# Side-chain replacements in a minibinder for a fungal acyl-CoA N-acyltransferase

The site on this Pleosporomycetidae acyl-CoA N-acyltransferase poses a mixed chemical problem. It combines aromatic and aliphatic surfaces, acidic and basic side chains, and exposed strand backbone, so a binder must cover nonpolar area while satisfying nearby polar groups. All structures and binding effects described here are model predictions, and experiments could show otherwise.

Target sequence: MSTEQKEESARTKRLLIRPLRLDDANDVFLMRSNPEVMEFTSALPSTDIQKSRDWVSDCITRSNCHNFSMELLPSASTTTSSPEENAMPAPRVIGVIGAMRTPEVGYMINAEYWGKGYASEALQGYMPIFFDHYSGEERHDFADALVDTTHAPSRRVLEKAGFKLLEIRERDFKSPTQGIRDTCVYRMARPA

Starting binder, 82 residues: MIKVKLLKELQSGNKKLVLAKIEDDNGEIYFMISLEEKVGDEWEEKIAKISATLEEAEAVLSSPKSLEELIEYFEGMMFSRV

Predicted complex (target, then binder):
């Protein structure tokens, strides 16, 4: 067998979608420690960077998962007006996207990068990778994304990326911060 | 006042899945499977899946997966929500 390793990746206008790595953990912690980012998730914000390292490690090693980083391309980094050396550097990774429980997909984005179209851009780059990966024995003819019914921004992101509302599950799960929540299930069919 | 009846508990090490019947203040009945983790001497709820009927809840627990795999499935719910 060849020992060559083919890395799955996709380039979008502003992002490199490439496999999640353990050294992304500092940038992941920026997201997972932010209460606004975690508001609609099933977890409390992280207070400990090591928990973010553990989470990243789990995302890489867990069976039936396939997870990627949203890494900023140089063109996206140069759109800021603050290139000075003594400023805090922008994060290299602004989001994570992938599958932890196939055929469900998920993403999160650093709050400083919301409202700029990155989530839909990342989904459009990622979904071909998902369907190509799950085309053999673990074939999926669709992908699902679960979103809180009241999370209008994420619902718009999914719709813009080509997902369609499949159903609403009333009283679907209990959030640690918001109690019992209703879920929209959005679905994208495998492209013909 | 919320009424809680414990129906089933499945434990593996410091983690467990707990099935309970819940009657809320409006008299509506639902079923909850909670993932709990032992922290010190106390159990801490991490995530819960809600079902409208006992049959739905029991189907989740009757998966052919091992208890450890089922626990991992519950732990994965966080990333799958956007």
């Amino acid at each position: 067998m060849s020992t060559e390793q083919k890395e799955e990746s996709a380039r979008t206008k502003r992002l490199l979608i490439r496999p999640l790595r353990l050294d992304d953990a500092n940038d992941v912690f920026l997201m997972r420690s932010n209460p606004e980012v975690m508001e609609f998730t099933s977890a409390l914000p992280s207070t400990d960077i090591q928990k973010s390292r553990d989470w990243v490690s789990d995302c890489i090693t867990r069976s039936n998962c396939h997870n990627f980083s949203m890494e900023l391309l140089p063109s996206a980094s140069t759109t800021t007006s603050s290139p000075e050396e003594n400023a805090m550097p922008a994060p290299r990774v602004i989001g994570v996207i992938g599958a932890m429980r196939t055929p469900e997909v998920g993403y999160m984005i650093n709050a400083e990068y919301w409202g700029k179209g990155y989530a839909s851009e990342a989904l459009q780059g990622y979904m071909p990778i998902f369907f190509d990966h799950y085309s053999g024995e673990e074939r999926h003819d669709f992908a699902d994304a679960l979103v809180d019914t009241t999370h209008a921004p994420s619902r718009r992101v999914l719709e813009k990326a080509g997902f369609k509302l499949l159903e609403i599950r009333e009283r679907d799960f209990k959030s640690p911060t918001q109690g019992i929540r209703d879920t929209c299930v959005y679905r994208m069919a495998r492209p013909a | 006042m919320i009424k809680v009846k414990l129906l089933k508990e499945l434990q593996s090490g410091n983690k467990k899945l707990v099935l309970a019947k819940i009657e809320d203040d409006n008299g509506e009945i639902y079923f909850m499977i909670s993932l709990e983790e032992k922290v010190g001497d106390e159990w801490e709820e991490k995530i819960a899946k809600i079902s409208a009927t006992l049959e739905e809840a029991e189907a989740v627990l009757s998966s052919p997966k091992s208890l450890e795999e089922l626990i991992e499935y519950f732990e994965g719910m966080m990333f799958s929500r956007v």

The binder initially pairs strand 4 with the backbone of target D172 and K174, while its second helix and C-terminal tail lie against target W55, M100, Y107 and L146. Each round is compared with the baseline, the best design up to that point. Replacements always refer to the binder.

## Round 1: E45T/Y73H/F79V

If E45T/Y73H/F79V is introduced, the predicted verdict for binding is impairment. In the baseline, E45 forms a salt bridge with target K174, Y73 rests against target R101, and F79 fills a largely nonpolar pocket lined by target W55, V96 and M100. The variant cannot be placed reliably. Losing a charge and shrinking the aromatic residues could each contribute, and the starting design is retained.

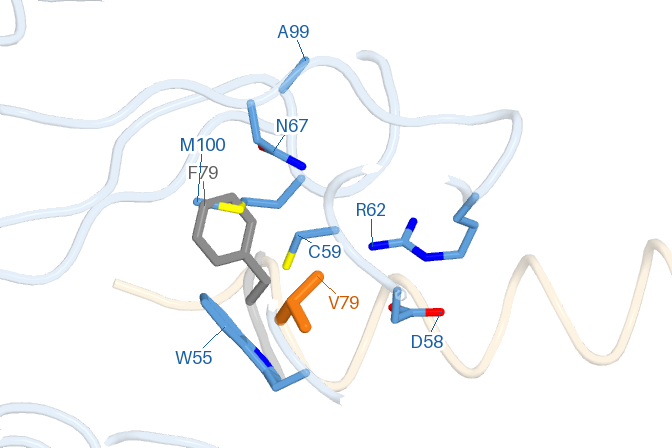
F79V near target W55, N67 and M100, with the old side chain gray, the new one orange and target residues blue. Each close-up shows one of several predicted models, with close polar atoms joined by dashes; some don't hold up in repeat predictions, and the text doesn't count them.

## Round 2: A48W

Variant A48W is predicted to behave as a binder equivalent to the baseline. This strand 4 position keeps its backbone hydrogen bond to target K174, and the indole adds contact with target K174 and P176. Losses elsewhere, including the E45 salt bridge, may offset that gain. The replacement is not kept.

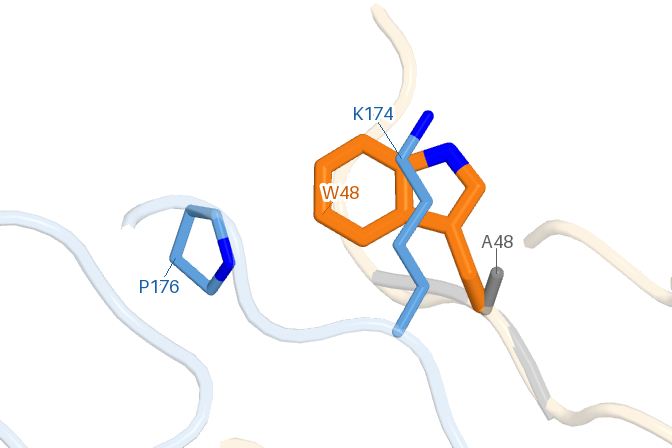
A48W beside target K174 and P176.

## Round 3: I47E

The I47E variant shows essentially unchanged predicted binding. On strand 4, isoleucine lies against target S42; glutamate keeps that contact, adds a hydrogen bond to it and reaches target F173. The cost of desolvating a carboxylate may cancel the benefit, and I47 stays.

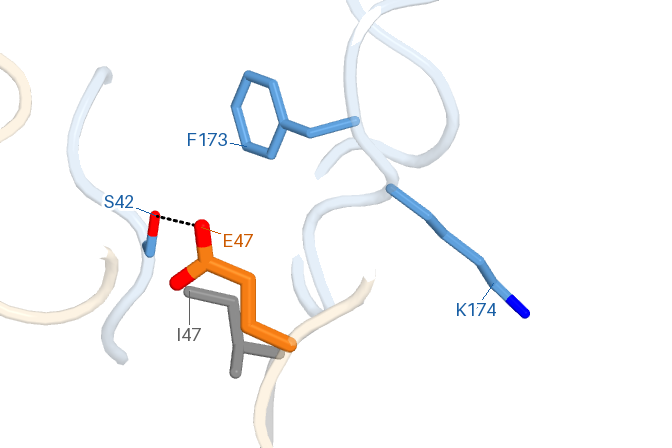
I47E with target S42, F173 and K174.

## Round 4: E72D

With E72D, the predicted verdict is no appreciable change. In helix 2, a backbone hydrogen bond to target R62 gives way to a salt bridge, while binder E75 loses its own bridge to that arginine. One acid apparently substitutes for another, and the baseline stands.

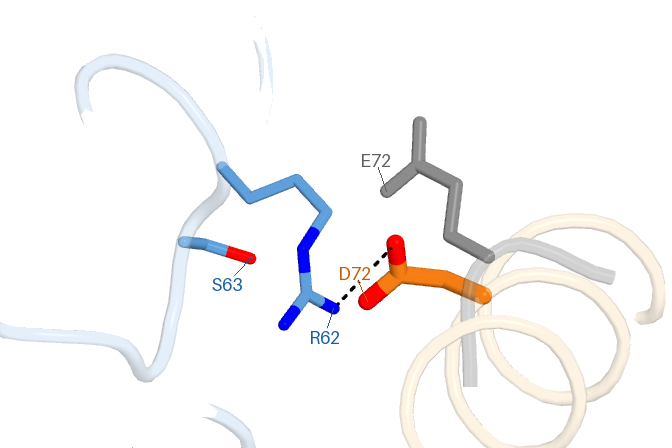
E72D near target R62 and S63.

## Round 5: Y30M/I50M/F79H

Variant Y30M/I50M/F79H is expected to bind about as well as the baseline. M30, on strand 3, preserves contact with target R171 and I180. M50, on strand 4, keeps the backbone bond to target D172 but leaves target F173. H79 gives up target V96 and G98 and hydrogen-bonds to target W55 and D58, which may compensate for lost packing. None is carried forward.

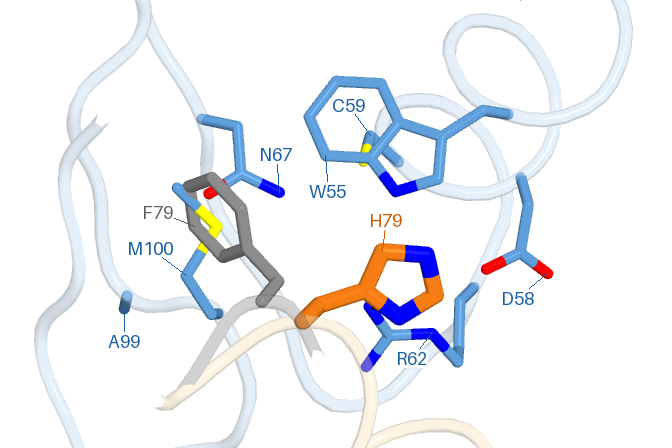
F79H among target W55, D58, R62 and M100.

## Round 6: V18F/K49R/F79K

The V18F/K49R/F79K variant shows similar predicted binding to the baseline. Position 18, on strand 2, has no stable target contact in either form. Arginine at 49 loses the lysine's salt bridge to target D172. K79 stays against target W55 and pairs with target D58, although it approaches the like charge of target R62. These effects may balance, and the set is dropped.

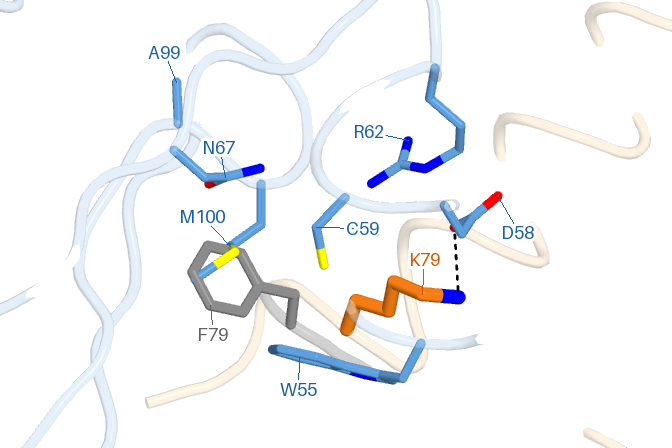
F79K near target W55, D58, C59 and R62.

## Round 7: A48S/E72V/F79E

Introducing A48S/E72V/F79E leaves predicted binding about level. S48 maintains the backbone bond to target K174, and V72 trades a hydrogen bond for packing against target R62. E79 forms a salt bridge with target R32 and a hydrogen bond with target W55. The pocket's surroundings thus seem to offer partners for either charge. The baseline is unchanged.

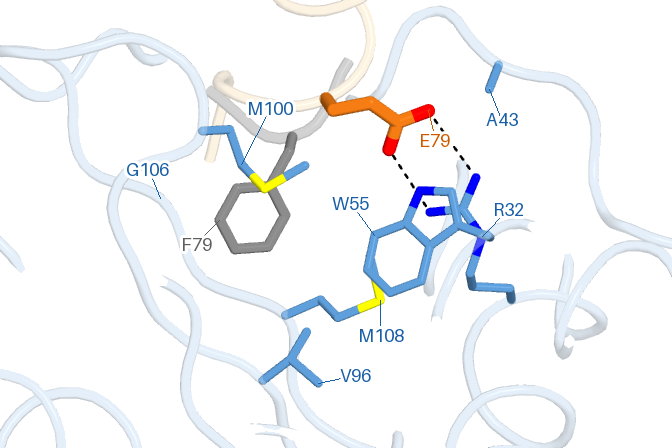
F79E with target R32, W55 and M100.

## Round 8: A48G

Variant A48G behaves in the model as the baseline's equal. The backbone hydrogen bond to target K174 survives removal of the methyl group, suggesting that this position contributes mainly through its main chain. Alanine is retained.

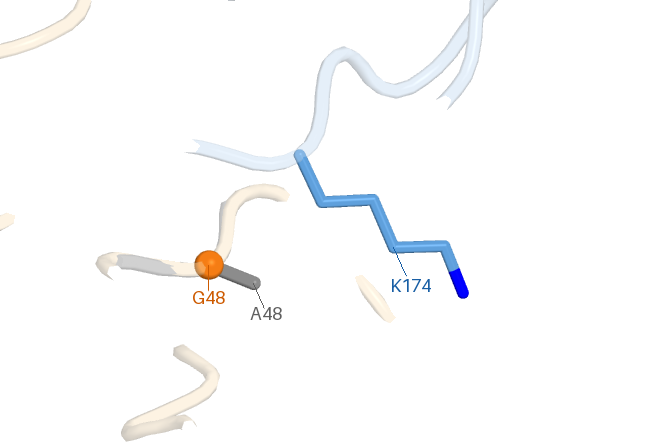
A48G beside target K174.

## Round 9: E28R/I50V/M78P

The E28R/I50V/M78P variant shows far better predicted binding. On strand 3, E28 only grazes target R171, whereas R28 lies against it despite their like charges. V50 keeps the backbone bond to target D172 but releases target I180. In helix 2, P78 replaces a backbone hydrogen bond to target S42 with packing.

Nearby, binder F79 gains contact with target Y107 and M108, and binder S80 forms a backbone hydrogen bond with target L146. Proline's restricted backbone may help seat this segment, but no replacement is isolated here. All three enter the new baseline.

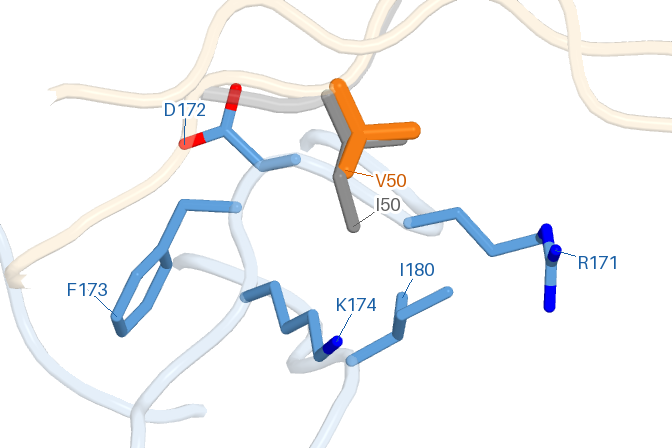
I50V against target R171, D172, F173 and I180.

## Round 10: A48I

If A48I is introduced, the predicted verdict is severe impairment. Isoleucine retains the backbone bond to target K174 and touches that residue, but the E45 salt bridge and the S80 bond to target L146 disappear. Bulk alone is a poor explanation, since tryptophan is tolerated in round 2. Branching near the backbone may matter, or the new baseline may be less accommodating. A48 stays.

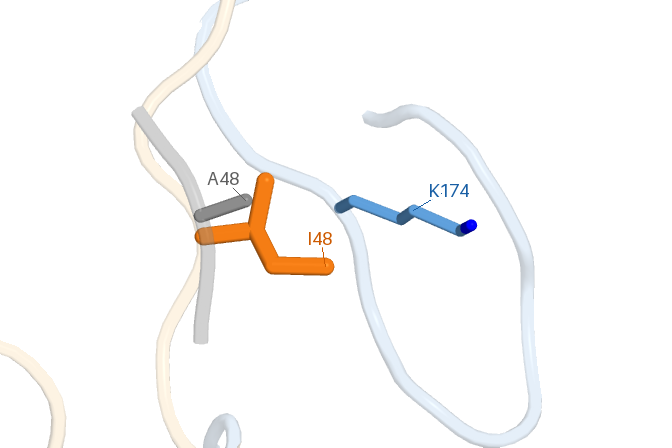
A48I next to target K174.

## Round 11: E45V/M77I/F79M

Variant E45V/M77I/F79M is predicted to be a heavily compromised binder, and no dependable complex emerges. The replacements remove the acid paired with target K174, alter the helix 2 residue against target R101, and take the aromatic ring out of the pocket. As in round 1, positions 45 and 79 change together, so their effects cannot be separated. The set is discarded.

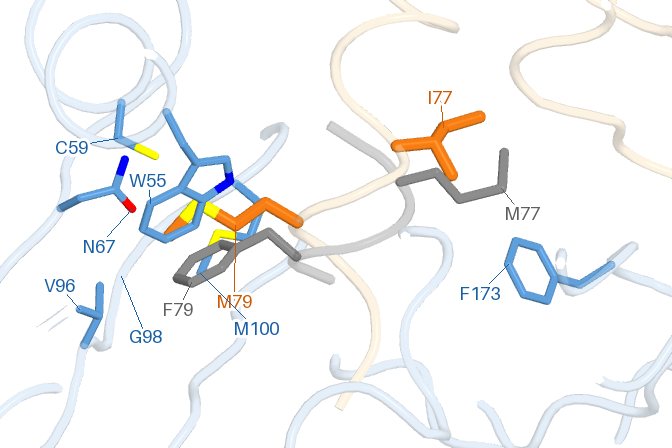
F79M and M77I with target W55, V96, M100 and F173.

## Round 12: V50P

The V50P variant shows far poorer predicted binding. Proline retains contact with target R171 and F173 and adds target K174 and I180, but the backbone bond to target D172 is lost, as is the S80 bond to target L146. Proline lacks an amide hydrogen and probably disrupts the strand pairing that isoleucine, methionine and valine all support. V50 remains.

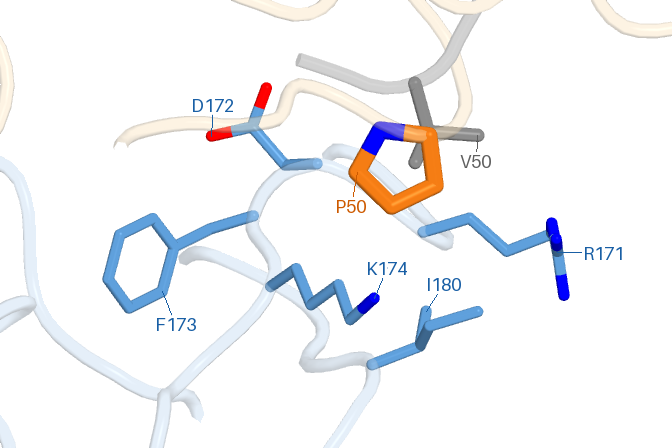
V50P alongside target R171, D172, F173 and K174.

## Round 13: I47V/P78M/R81F

For I47V/P78M/R81F, the predicted verdict is little change. V47 and M78 only brush target S42. In the tail, R81 has a salt bridge to target D172 and a hydrogen bond to target T183; F81 instead occupies the pocket at target W55, V96 and M100 and pairs with the backbone of target Y107. This rearrangement may make up for the losses, and it suggests that P78 is not indispensable. The baseline is kept.

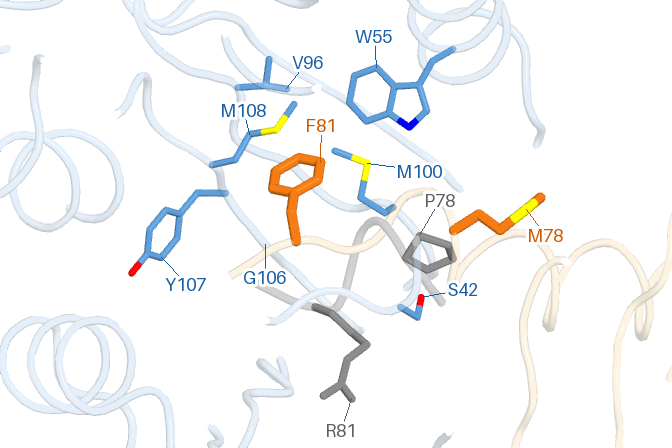
R81F and P78M near target S42, W55, M100 and Y107, with the old binder superimposed on the new pose.

## Round 14: A48S/M77L/V82I

Variant A48S/M77L/V82I is modelled as a compromised binder. S48 keeps its backbone bond to target K174, and L77 touches target F173 as well as R101. At the C terminus, I82 preserves valine's contacts with target G106, Y107, L146 and L158 and adds a backbone hydrogen bond to target H151. These contacts do not explain the decline, and the set is not adopted.

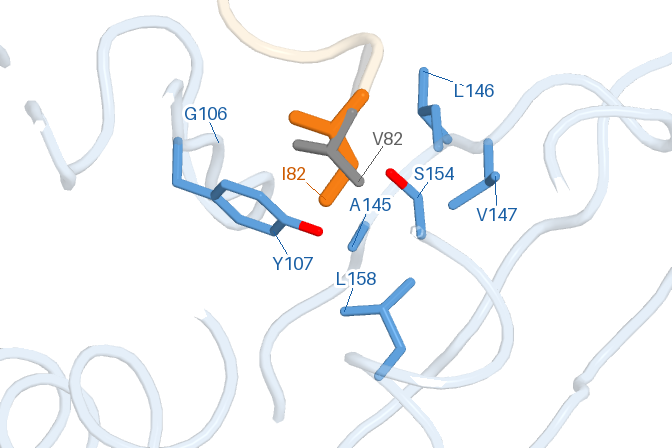
V82I among target Y107, L146, S154 and L158.

## Round 15: R81Y

The R81Y variant shows better predicted binding. Tyrosine maintains contact with target L146, F173 and T183 and extends to target T41. A hydrogen bond replaces the salt bridge to target D172, and the bond to target T183 persists. The ring probably suits this partly nonpolar surface while its hydroxyl satisfies polar neighbors. R81Y is carried forward.

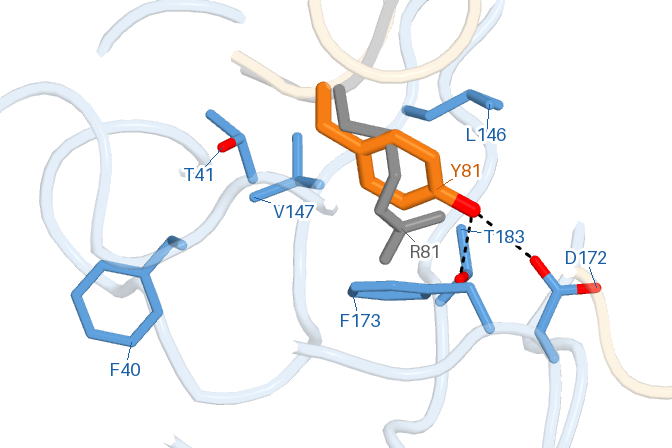
R81Y with target T41, L146, D172, F173 and T183.

## Final design and site preferences

The best design overall carries E28R/I50V/M78P/R81Y. It has a confidently modelled interface and is predicted to bind far better than the start.

Final sequence: MIKVKLLKELQSGNKKLVLAKIEDDNGRIYFMISLEEKVGDEWEEKIAKVSATLEEAEAVLSSPKSLEELIEYFEGMPFSYV

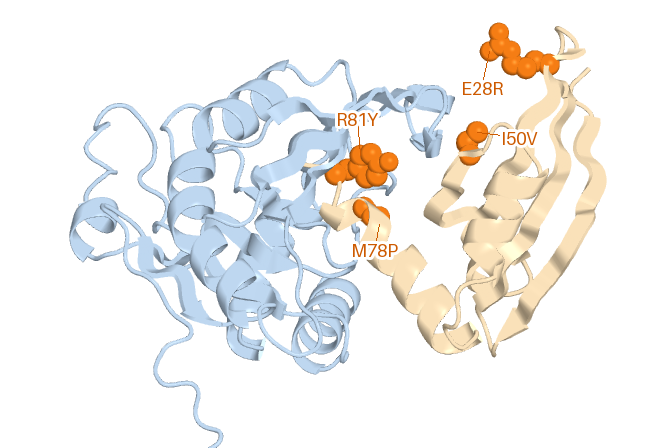
The final complex, with the target pale blue, the binder pale orange and side chains that differ from the start as orange spheres.

The predictions favor backbone pairing in two regions: binder positions 48 and 50 with target K174 and D172, and binder positions 80 and 82 with target L146. Alanine at 48 and valine at 50 and 82 fit this arrangement. R28, V50 and P78 are favored as a set.

Among side chains, the clearest individual preference is for tyrosine at binder position 81, combining an aromatic surface with hydrogen bonding to target D172 and T183. Phenylalanine at 79 fills the pocket at target W55 and M100, although polar alternatives are tolerated in combinations on the starting design. Acids at binder positions 45, 72 and 75 complement target K174 and R62.

The predictions argue against proline at 50, isoleucine at 48, and the tested combinations that remove both E45 and F79. Additional contacts alone do not reliably improve predicted binding, particularly when backbone pairing is lost.